The target, from the Pseudomonadaceae prophage PssSM-01: MKEGDESQALNEELLAIAQAFLARHEGDGWIDDQVLFCRAVKHLVSIDVPMHLAQRLVSHAYGVLKSSHDRRRLDISASSETVAVVTDPANGLTWAVPVGLIVKYVINSPANRKLRLVEP

The starting design, a 79-residue minibinder: SNPFLSIFFRIVYDLLQYLDRGGDISKAKKIVDSLYNYFLKYKKEAEEEEISEEIEDLNGYLRGGILSVYDRIEELESQ

Modelled complex:
């Protein structure tokens, strides 16, 4: 079946659009990452990308963008379902971060509560 | 910015890269399952504290990242 190939090509094009949007706006010092996400998702929705696909594409594109600025990597073999092990390949320094803590503070962060009142 | 947001999406992206390079699907699934279970747990706790539509949008972005990993796993398992 070749339908999957056409869908993959479209998703790759949409991913590139999300990446370009994030890259164009990442240097704006007043925009927090959450606001940047929201605007990128709204941009894709404005060109008829379904909301759920837009969210997945922007999430992927953000990871690509951050990988170009932050060389630290998740050490999958050292990580578990409860502990994420992040290593800086330049010096070998490692951090063990509880996965639950990461998720807790993303959802309940003080910055997240402040952003609920921000308008673009 | 929120350093935990950056770390969260670092985990998502590195899982996707790990899978793209032929990584152990079972291992990646255990880690993303943990992310998802904690997401559901803390999203539910946050809902008990009244949240705005903007925070619901954030939850959608976090869910989107998690689902992108699940989508890649499904693609690999169906080949």
């Amino acid at each position: 079946m070749k339908e999957g190939d056409e869908s993959q090509a479209l998703n790759e094009e949409l991913l590139a659009i999300a990446q370009a949007f994030l890259a164009r706006h990442e240097g704006d010092g007043w925009i927090d990452d959450q606001v940047l996400f929201c605007r990128a998702v709204k941009h894709l929705v404005s060109i008829d990308v379904p909301m759920h696909l837009a969210q997945r594409l922007v999430s992927h594109a953000y990871g690509v963008l951050k990988s170009s600025h932050d060389r630290r990597r998740l050490d999958i073999s050292a990580s578990s379902e409860t502990v994420a092990v992040v290593t800086d390949p330049a010096n070998g320094l490692t951090w063990a971060v509880p996965v639950g803590l990461i998720v807790k503070y993303v959802i309940n962060s003080p910055a997240n509560r402040k952003l609920r009142l921000v308008e673009p | 910015s929120n350093p935990f947001l950056s770390i969260f999406f670092r985990i998502v992206y590195d899982l996707l890269q790990y899978l793209d390079r032929g990584g152990d699907i079972s291992k990646a699934k255990k880690i993303v399952d943990s992310l998802y279970n904690y997401f559901l747990k803390y999203k539910k706790e946050a809902e008990e504290e009244e949240i705005s539509e903007e925070i619901e949008d954030l939850n959608g972005y976090l869910r989107g990242g998690i689902l992108s990993v699940y989508d890649r796993i499904e693609e690999l398992e169906s080949q």

The site was largely helical. The binder's first helix lay against target residues from Ser59 to Ile76, its second covered a hydrophobic patch around target Val99, Val103 and Ile107, and its third reached target Phe37, Gln55 and Ser59. All structures and binding effects here were computed, and experiments would be needed to confirm them.

## Candidate 1: positions 13 and 68

Replacements of tyrosine 13 to phenylalanine and serine 68 to leucine gave a better predicted binder. In the first helix, Phe13 kept the tyrosine's contacts with target Gly63 and Val64 and traded Ser67 for His60. In the third, Ser68 had only grazed target Arg56, whereas Leu68 also rested on His60. Nonpolar cover for that histidine may have helped, though neither replacement was tested alone. Both were carried forward.

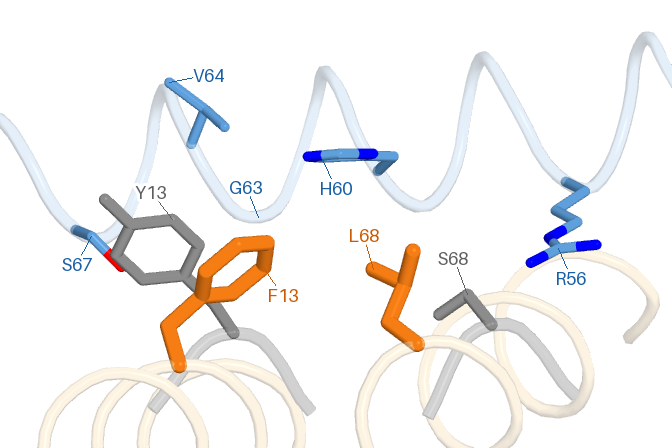
Tyrosine 13 to phenylalanine and serine 68 to leucine, with old side chains gray, new ones orange, and target Arg56, His60, Gly63, Val64 and Ser67 blue. Throughout, dashed lines are the polar contacts of just the one model drawn; the text counts only contacts that most of the models share.

## Candidate 2: positions 6 and 71

Changing serine 6 to tyrosine and aspartate 71 to glutamine was predicted to diminish binding sharply. Tyr6 pressed against target Lys66 and Asp70, which serine had hardly reached, but Gln71 lost the aspartate's salt bridge to target Arg56. That broken charge pair was a plausible cause, as was the added bulk. Neither replacement was kept.

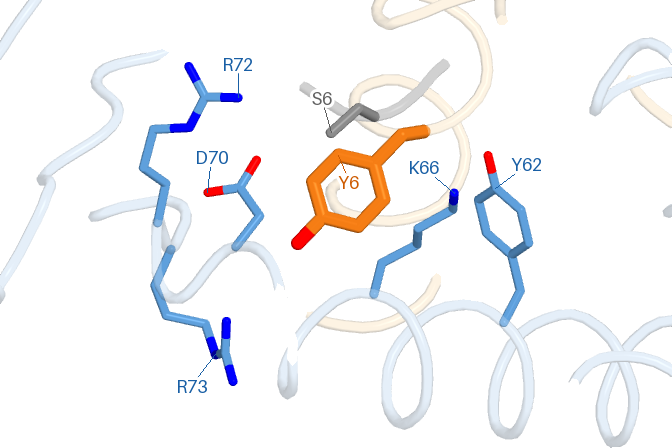
Serine 6 to tyrosine, near target Lys66, Asp70 and Arg72.

## Candidate 3: position 10

Arginine 10 to isoleucine was expected to help. This first-helix arginine had hydrogen-bonded to target Ser67 and the backbone of Asp70 and Arg72, but sat near the positive Arg73. Isoleucine instead nestled against target Asp70, Arg72, Arg73 and Leu74. Relief of charge repulsion, with the new packing, probably outweighed the lost bonds. This became the running best.

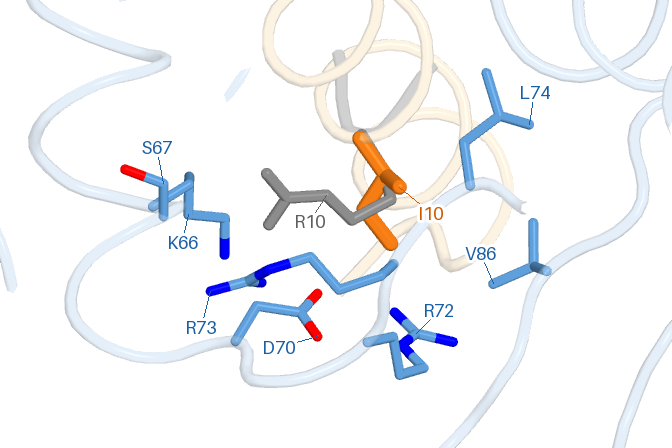
Arginine 10 to isoleucine, among target Ser67, Asp70, Arg72, Arg73 and Leu74.

## Candidate 4: positions 50 and 61

Glutamate 50 to glutamine with tyrosine 61 to serine left predicted binding about level, and the running best stood. Loop residue 50 lost its salt bridge to target Arg116. In the third helix, Ser61 gave up target Gln34 and Val106 but retained the Phe37 contact and a bond from its own backbone to Ser59. The tyrosine ring seemed dispensable.

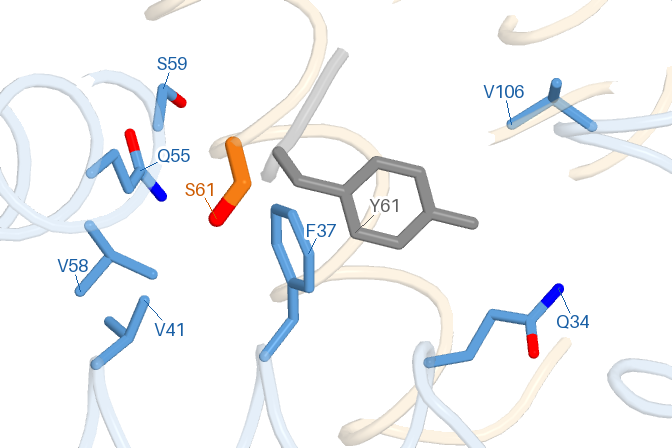
Tyrosine 61 to serine, with target Gln34, Phe37, Ser59 and Val106.

## Candidate 5: positions 39 and 63

A far poorer predicted binder came from phenylalanine 39 to proline and arginine 63 to asparagine. Pro39 met target Val103 more closely than phenylalanine had, but proline lacks a backbone amide hydrogen and may have strained the second helix. Asn63 lost the arginine's contact with target His52 and hydrogen bond to Gln55. Either could have been responsible, and both were dropped.

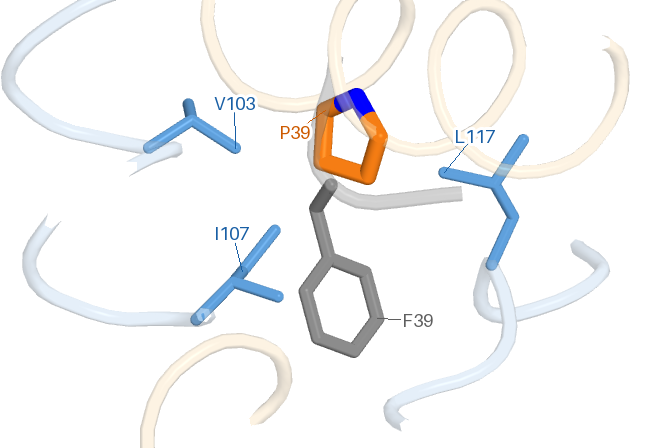
Phenylalanine 39 to proline, beside target Val103, Ile107 and Leu117.

## Candidate 6: positions 15 and 61

Leucine 15 to tyrosine and tyrosine 61 to alanine were together expected to make little difference. Tyr15 lay on target Leu74 and Ile76, just as leucine had. Ala61, like serine earlier, preserved the contacts with target Phe37 and Ser59, again suggesting that the ring added little. The pair was not retained.

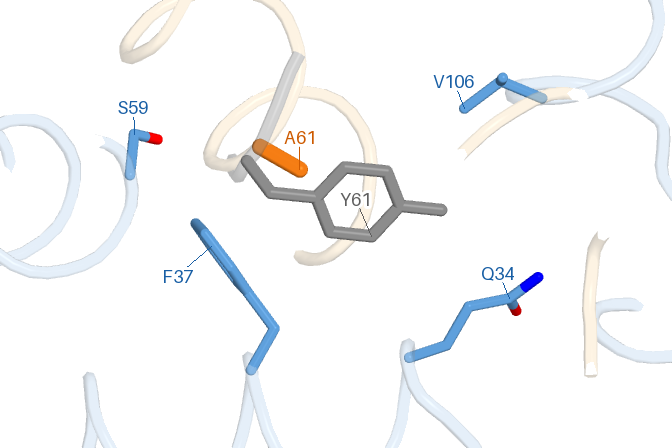
Tyrosine 61 to alanine, near target Gln34, Phe37, Ser59 and Val106.

## Candidate 7: positions 27 and 43

Predicted binding hardly moved with lysine 27 to isoleucine and lysine 43 to tyrosine, both in the second helix. Ile27 could not make the lysine's hydrogen bonds to the target backbone at Ile76 and Ser79, so these were apparently not essential. Either residue at position 43 merely brushed target Ile107. Both lysines stayed.

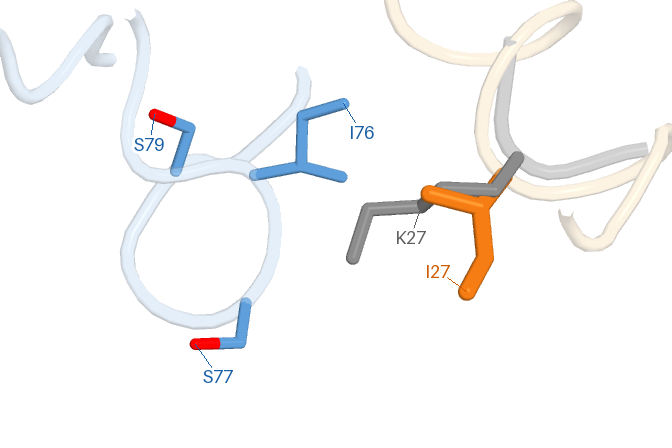
Lysine 27 to isoleucine, beside target Ile76, Ser77 and Ser79.

## Candidate 8: position 57

Aspartate 57 to glutamate yielded a comparable predicted binder and was set aside. The longer third-helix side chain exchanged contact with target Cys38 for a salt bridge to Lys42. Such a pair can add little, perhaps because both charges were already well served by water.

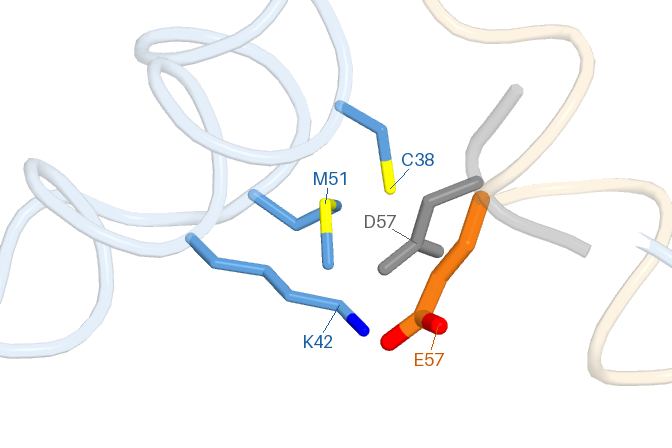
Aspartate 57 to glutamate, with target Cys38, Lys42 and Met51.

## Candidate 9: positions 13 and 67

Phenylalanine 13 to arginine plus leucine 67 to asparagine was expected neither to help nor to hurt. Arg13 left target His60, Gly63 and Val64 for Ser67 and hydrogen bonds to the backbone of Asp70 and Arg72, approaching the like-charged Arg73. Asn67 made firmer contact with target Arg56. Gains and losses may have cancelled, and the running best remained.

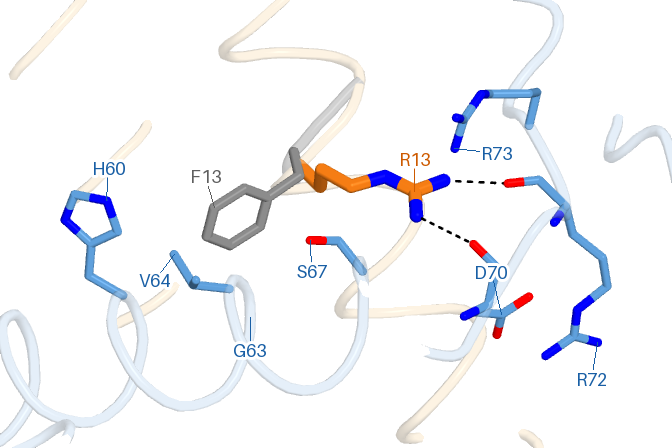
Phenylalanine 13 to arginine, among target His60, Val64, Asp70, Arg72 and Arg73.

## Candidate 10: position 61

On its own, tyrosine 61 to glutamate was predicted to diminish binding and was rejected. Glu61 kept target Phe37 and the backbone bond to Ser59 and reached Val41, but lost Gln34 and Val106. Since serine and alanine had been tolerated, the likelier cost was a charge lying on nonpolar surface without a hydrogen-bonding partner.

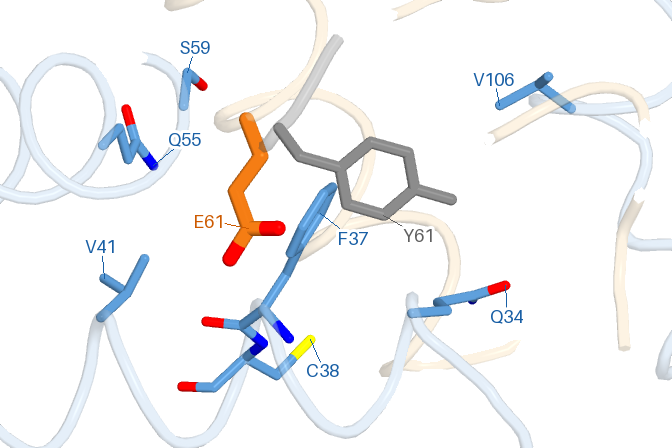
Tyrosine 61 to glutamate, near target Gln34, Phe37, Val41 and Ser59.

## Candidate 11: positions 5 and 13

Leucine 5 to methionine with phenylalanine 13 to alanine was expected to hurt greatly. Early in the first helix, Met5 shifted from target Tyr62 and Val106 to Asp33, Gln34 and Phe37. Ala13 lost target His60 without the compensating bonds arginine had found. The two effects could not be separated, and both replacements were discarded.

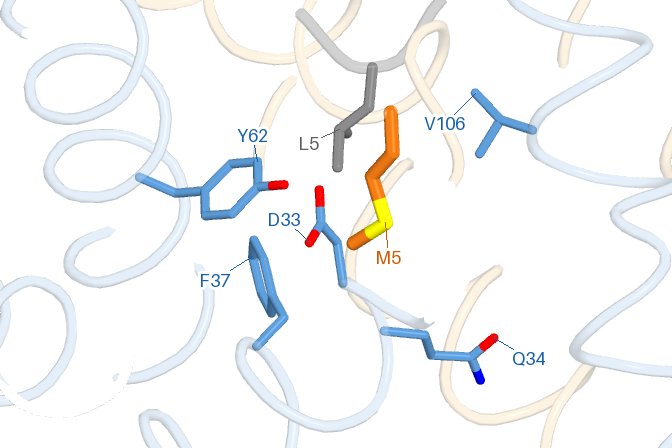
Leucine 5 to methionine, with target Asp33, Gln34, Phe37, Tyr62 and Val106.

## Candidate 12: positions 5 and 67

No real change in binding was predicted for leucine 5 to alanine and leucine 67 to phenylalanine. Ala5 lost target Tyr62 and scarcely reached Val106, while Phe67 settled against target Arg56, which leucine had only skimmed. Either binder Leu5 contributed modestly or the new ring made up for it. Neither replacement advanced.

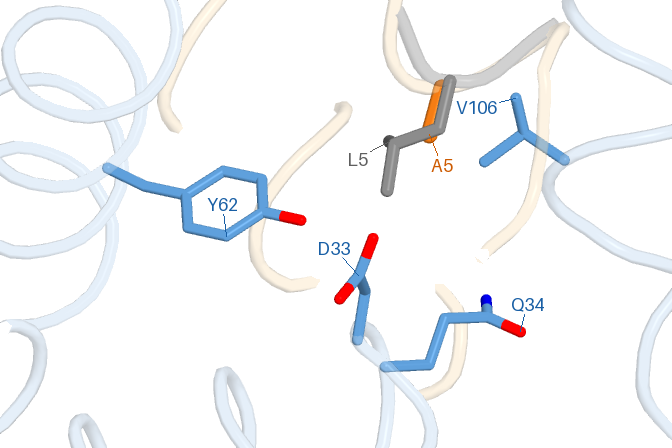
Leucine 5 to alanine, near target Asp33, Gln34, Tyr62 and Val106.

## Candidate 13: position 30

Lysine 30 to arginine was predicted to leave binding much as it was, and was not adopted. From the second helix, arginine leaned on target Glu81 more than lysine had. It carried the same charge and formed no salt bridge, which may explain the flat result.

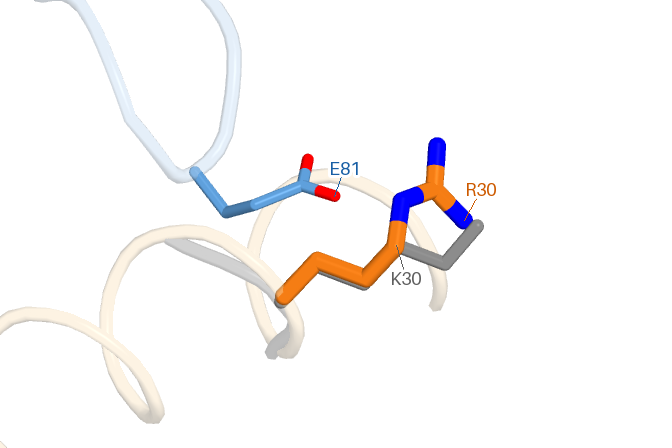
Lysine 30 to arginine, beside target Glu81.

## Candidate 14: positions 38 and 43

Tyrosine 38 to alanine and lysine 43 to glutamate produced a similar predicted binder, so the running best held. Ala38 kept target Val103 but lost Val99 and Gly100, and position 43 stayed at the fringe of target Ile107. New hydrogen bonds, from binder Asp57 to target Gln55 and binder Tyr61 to target Asn112, may have offset the lost packing.

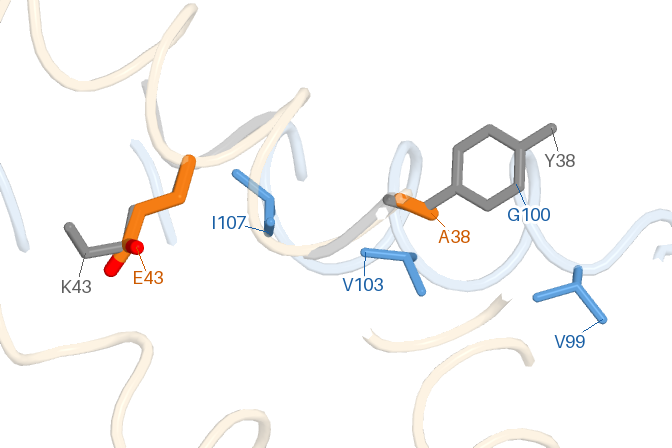
Tyrosine 38 to alanine and lysine 43 to glutamate, with target Val99, Gly100, Val103 and Ile107.

## Candidate 15: positions 57 and 61

Aspartate 57 to tyrosine with tyrosine 61 to glutamate was predicted to boost binding greatly. Where aspartate had met only target Cys38, Tyr57 spread across Phe37, Cys38, Val41, Lys42 and Met51, a mostly nonpolar surface suited to a ring. Glu61 lay against target Phe37, Gln55 and Val58 and now hydrogen-bonded to both the side chain and backbone of Ser59.

Glutamate alone had been unfavorable, so its value evidently depended on context, possibly on its carboxylate finding those partners. Both replacements entered the running best.

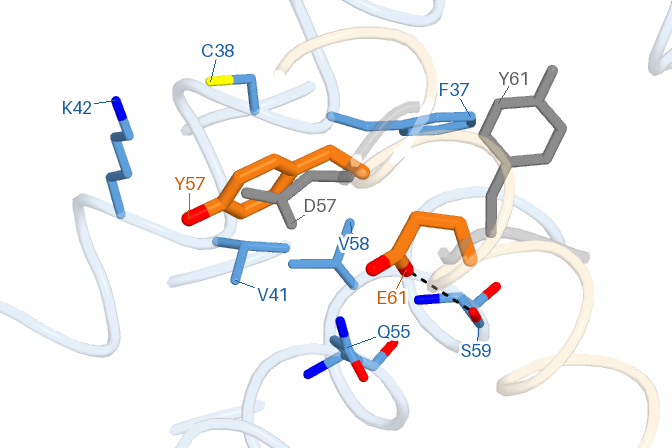
Aspartate 57 to tyrosine and tyrosine 61 to glutamate, among target Phe37, Cys38, Val41, Lys42, Gln55 and Ser59.

## Candidate 16: positions 2 and 57

Asparagine 2 to serine and tyrosine 57 to aspartate had little predicted effect on binding. Ser2 lost a hydrogen bond to the backbone of target Tyr105, and Asp57 only grazed target Met51 and Gln55. This sequence differed from the poorer candidate 10 only at position 2, and the contacts did not explain why it held up. The result cautioned against crediting binder Tyr57 alone for the preceding gain. The running best was unchanged.

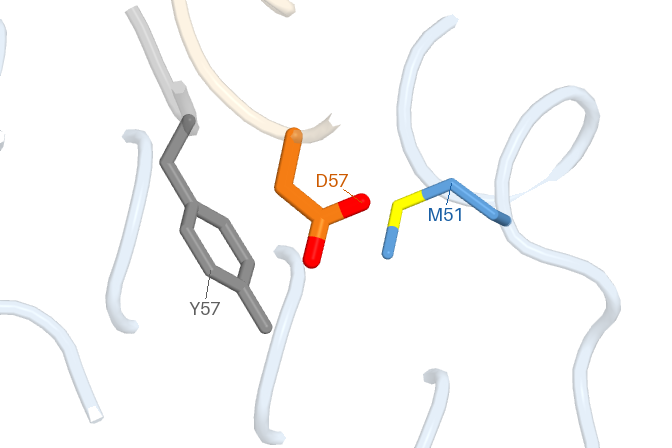
Tyrosine 57 to aspartate near target Met51, with the old binder superimposed on the new pose.

## Candidate 17: positions 61 and 62

Glutamate 61 to lysine and leucine 62 to tyrosine made a much poorer predicted binder. Lys61 kept its backbone bond to target Ser59 but could not accept hydrogen bonds as the carboxylate had, and it lost Gln55 and Val58. Tyr62 held target Val106 but lost Ile107. Charge reversal, extra bulk or both may have mattered, and neither replacement survived.

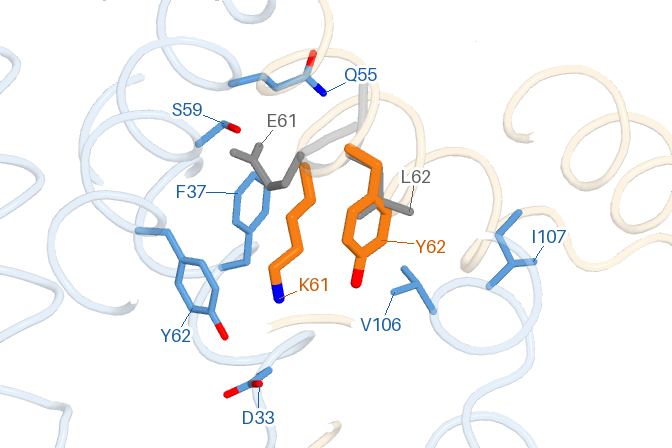
Glutamate 61 to lysine and leucine 62 to tyrosine, with target Phe37, Gln55, Ser59, Val106 and Ile107.

## Candidate 18: position 61

Glutamate 61 to leucine was expected to hurt and was not kept. Leucine fitted against target Phe37, Ser59 and Tyr62 and preserved the backbone bond, but its side chain could form no hydrogen bonds. This single replacement supported the inference that glutamate's polar bonds to target Ser59 were worth more here than nonpolar contact.

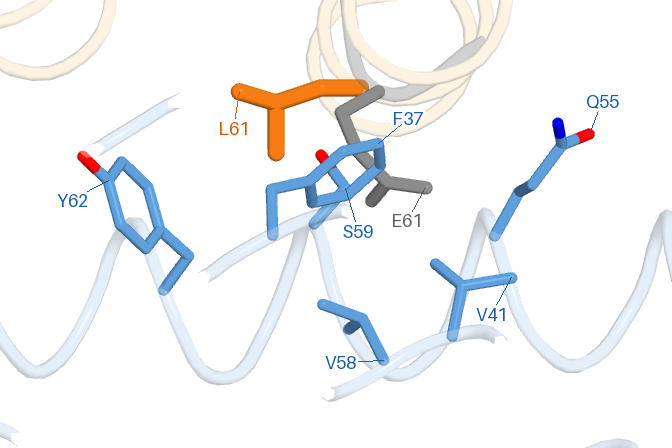
Glutamate 61 to leucine, near target Phe37, Gln55, Val58, Ser59 and Tyr62.

## The resulting design

The overall best was candidate 15, a far better predicted binder than the start, with a confidently modelled interface. It carried the new residues Ile10, Phe13, Tyr57, Glu61 and Leu68.

Its sequence: SNPFLSIFFIIVFDLLQYLDRGGDISKAKKIVDSLYNYFLKYKKEAEEEEISEEIEYLNGELRGGILLVYDRIEELESQ

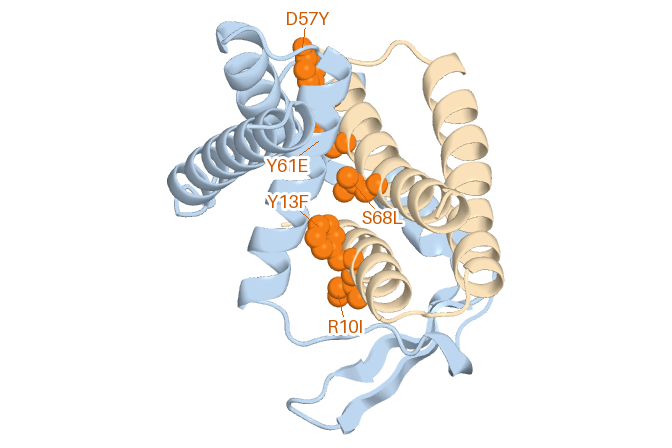
The whole final complex, with the target pale blue, the binder pale orange and side chains that differ from the start as orange spheres.

## What the predictions favored

The clearest preferences were for a nonpolar side chain at binder position 10, beside target Arg73, and for glutamate at 61, provided it could hydrogen-bond to target Ser59. Those bonds appeared alongside binder Tyr57, whose own contribution remained uncertain. Hydrophobic binder residues Phe13 and Leu68 were favored as a pair around target His60. Paired replacements also suggested keeping binder Asp71 opposite target Arg56, binder Leu62 on target Val106 and Ile107, and binder Arg63 near target Gln55.

The predictions argued against arginine at binder position 10, and against leucine or an unpartnered charge at 61. Less certainly, they disfavored proline in the second helix, tyrosine at 6 or 62, and methionine at 5 combined with alanine at 13. Extra contacts alone, such as a salt bridge to target Lys42 or closer packing against target Glu81, did not reliably improve predicted binding.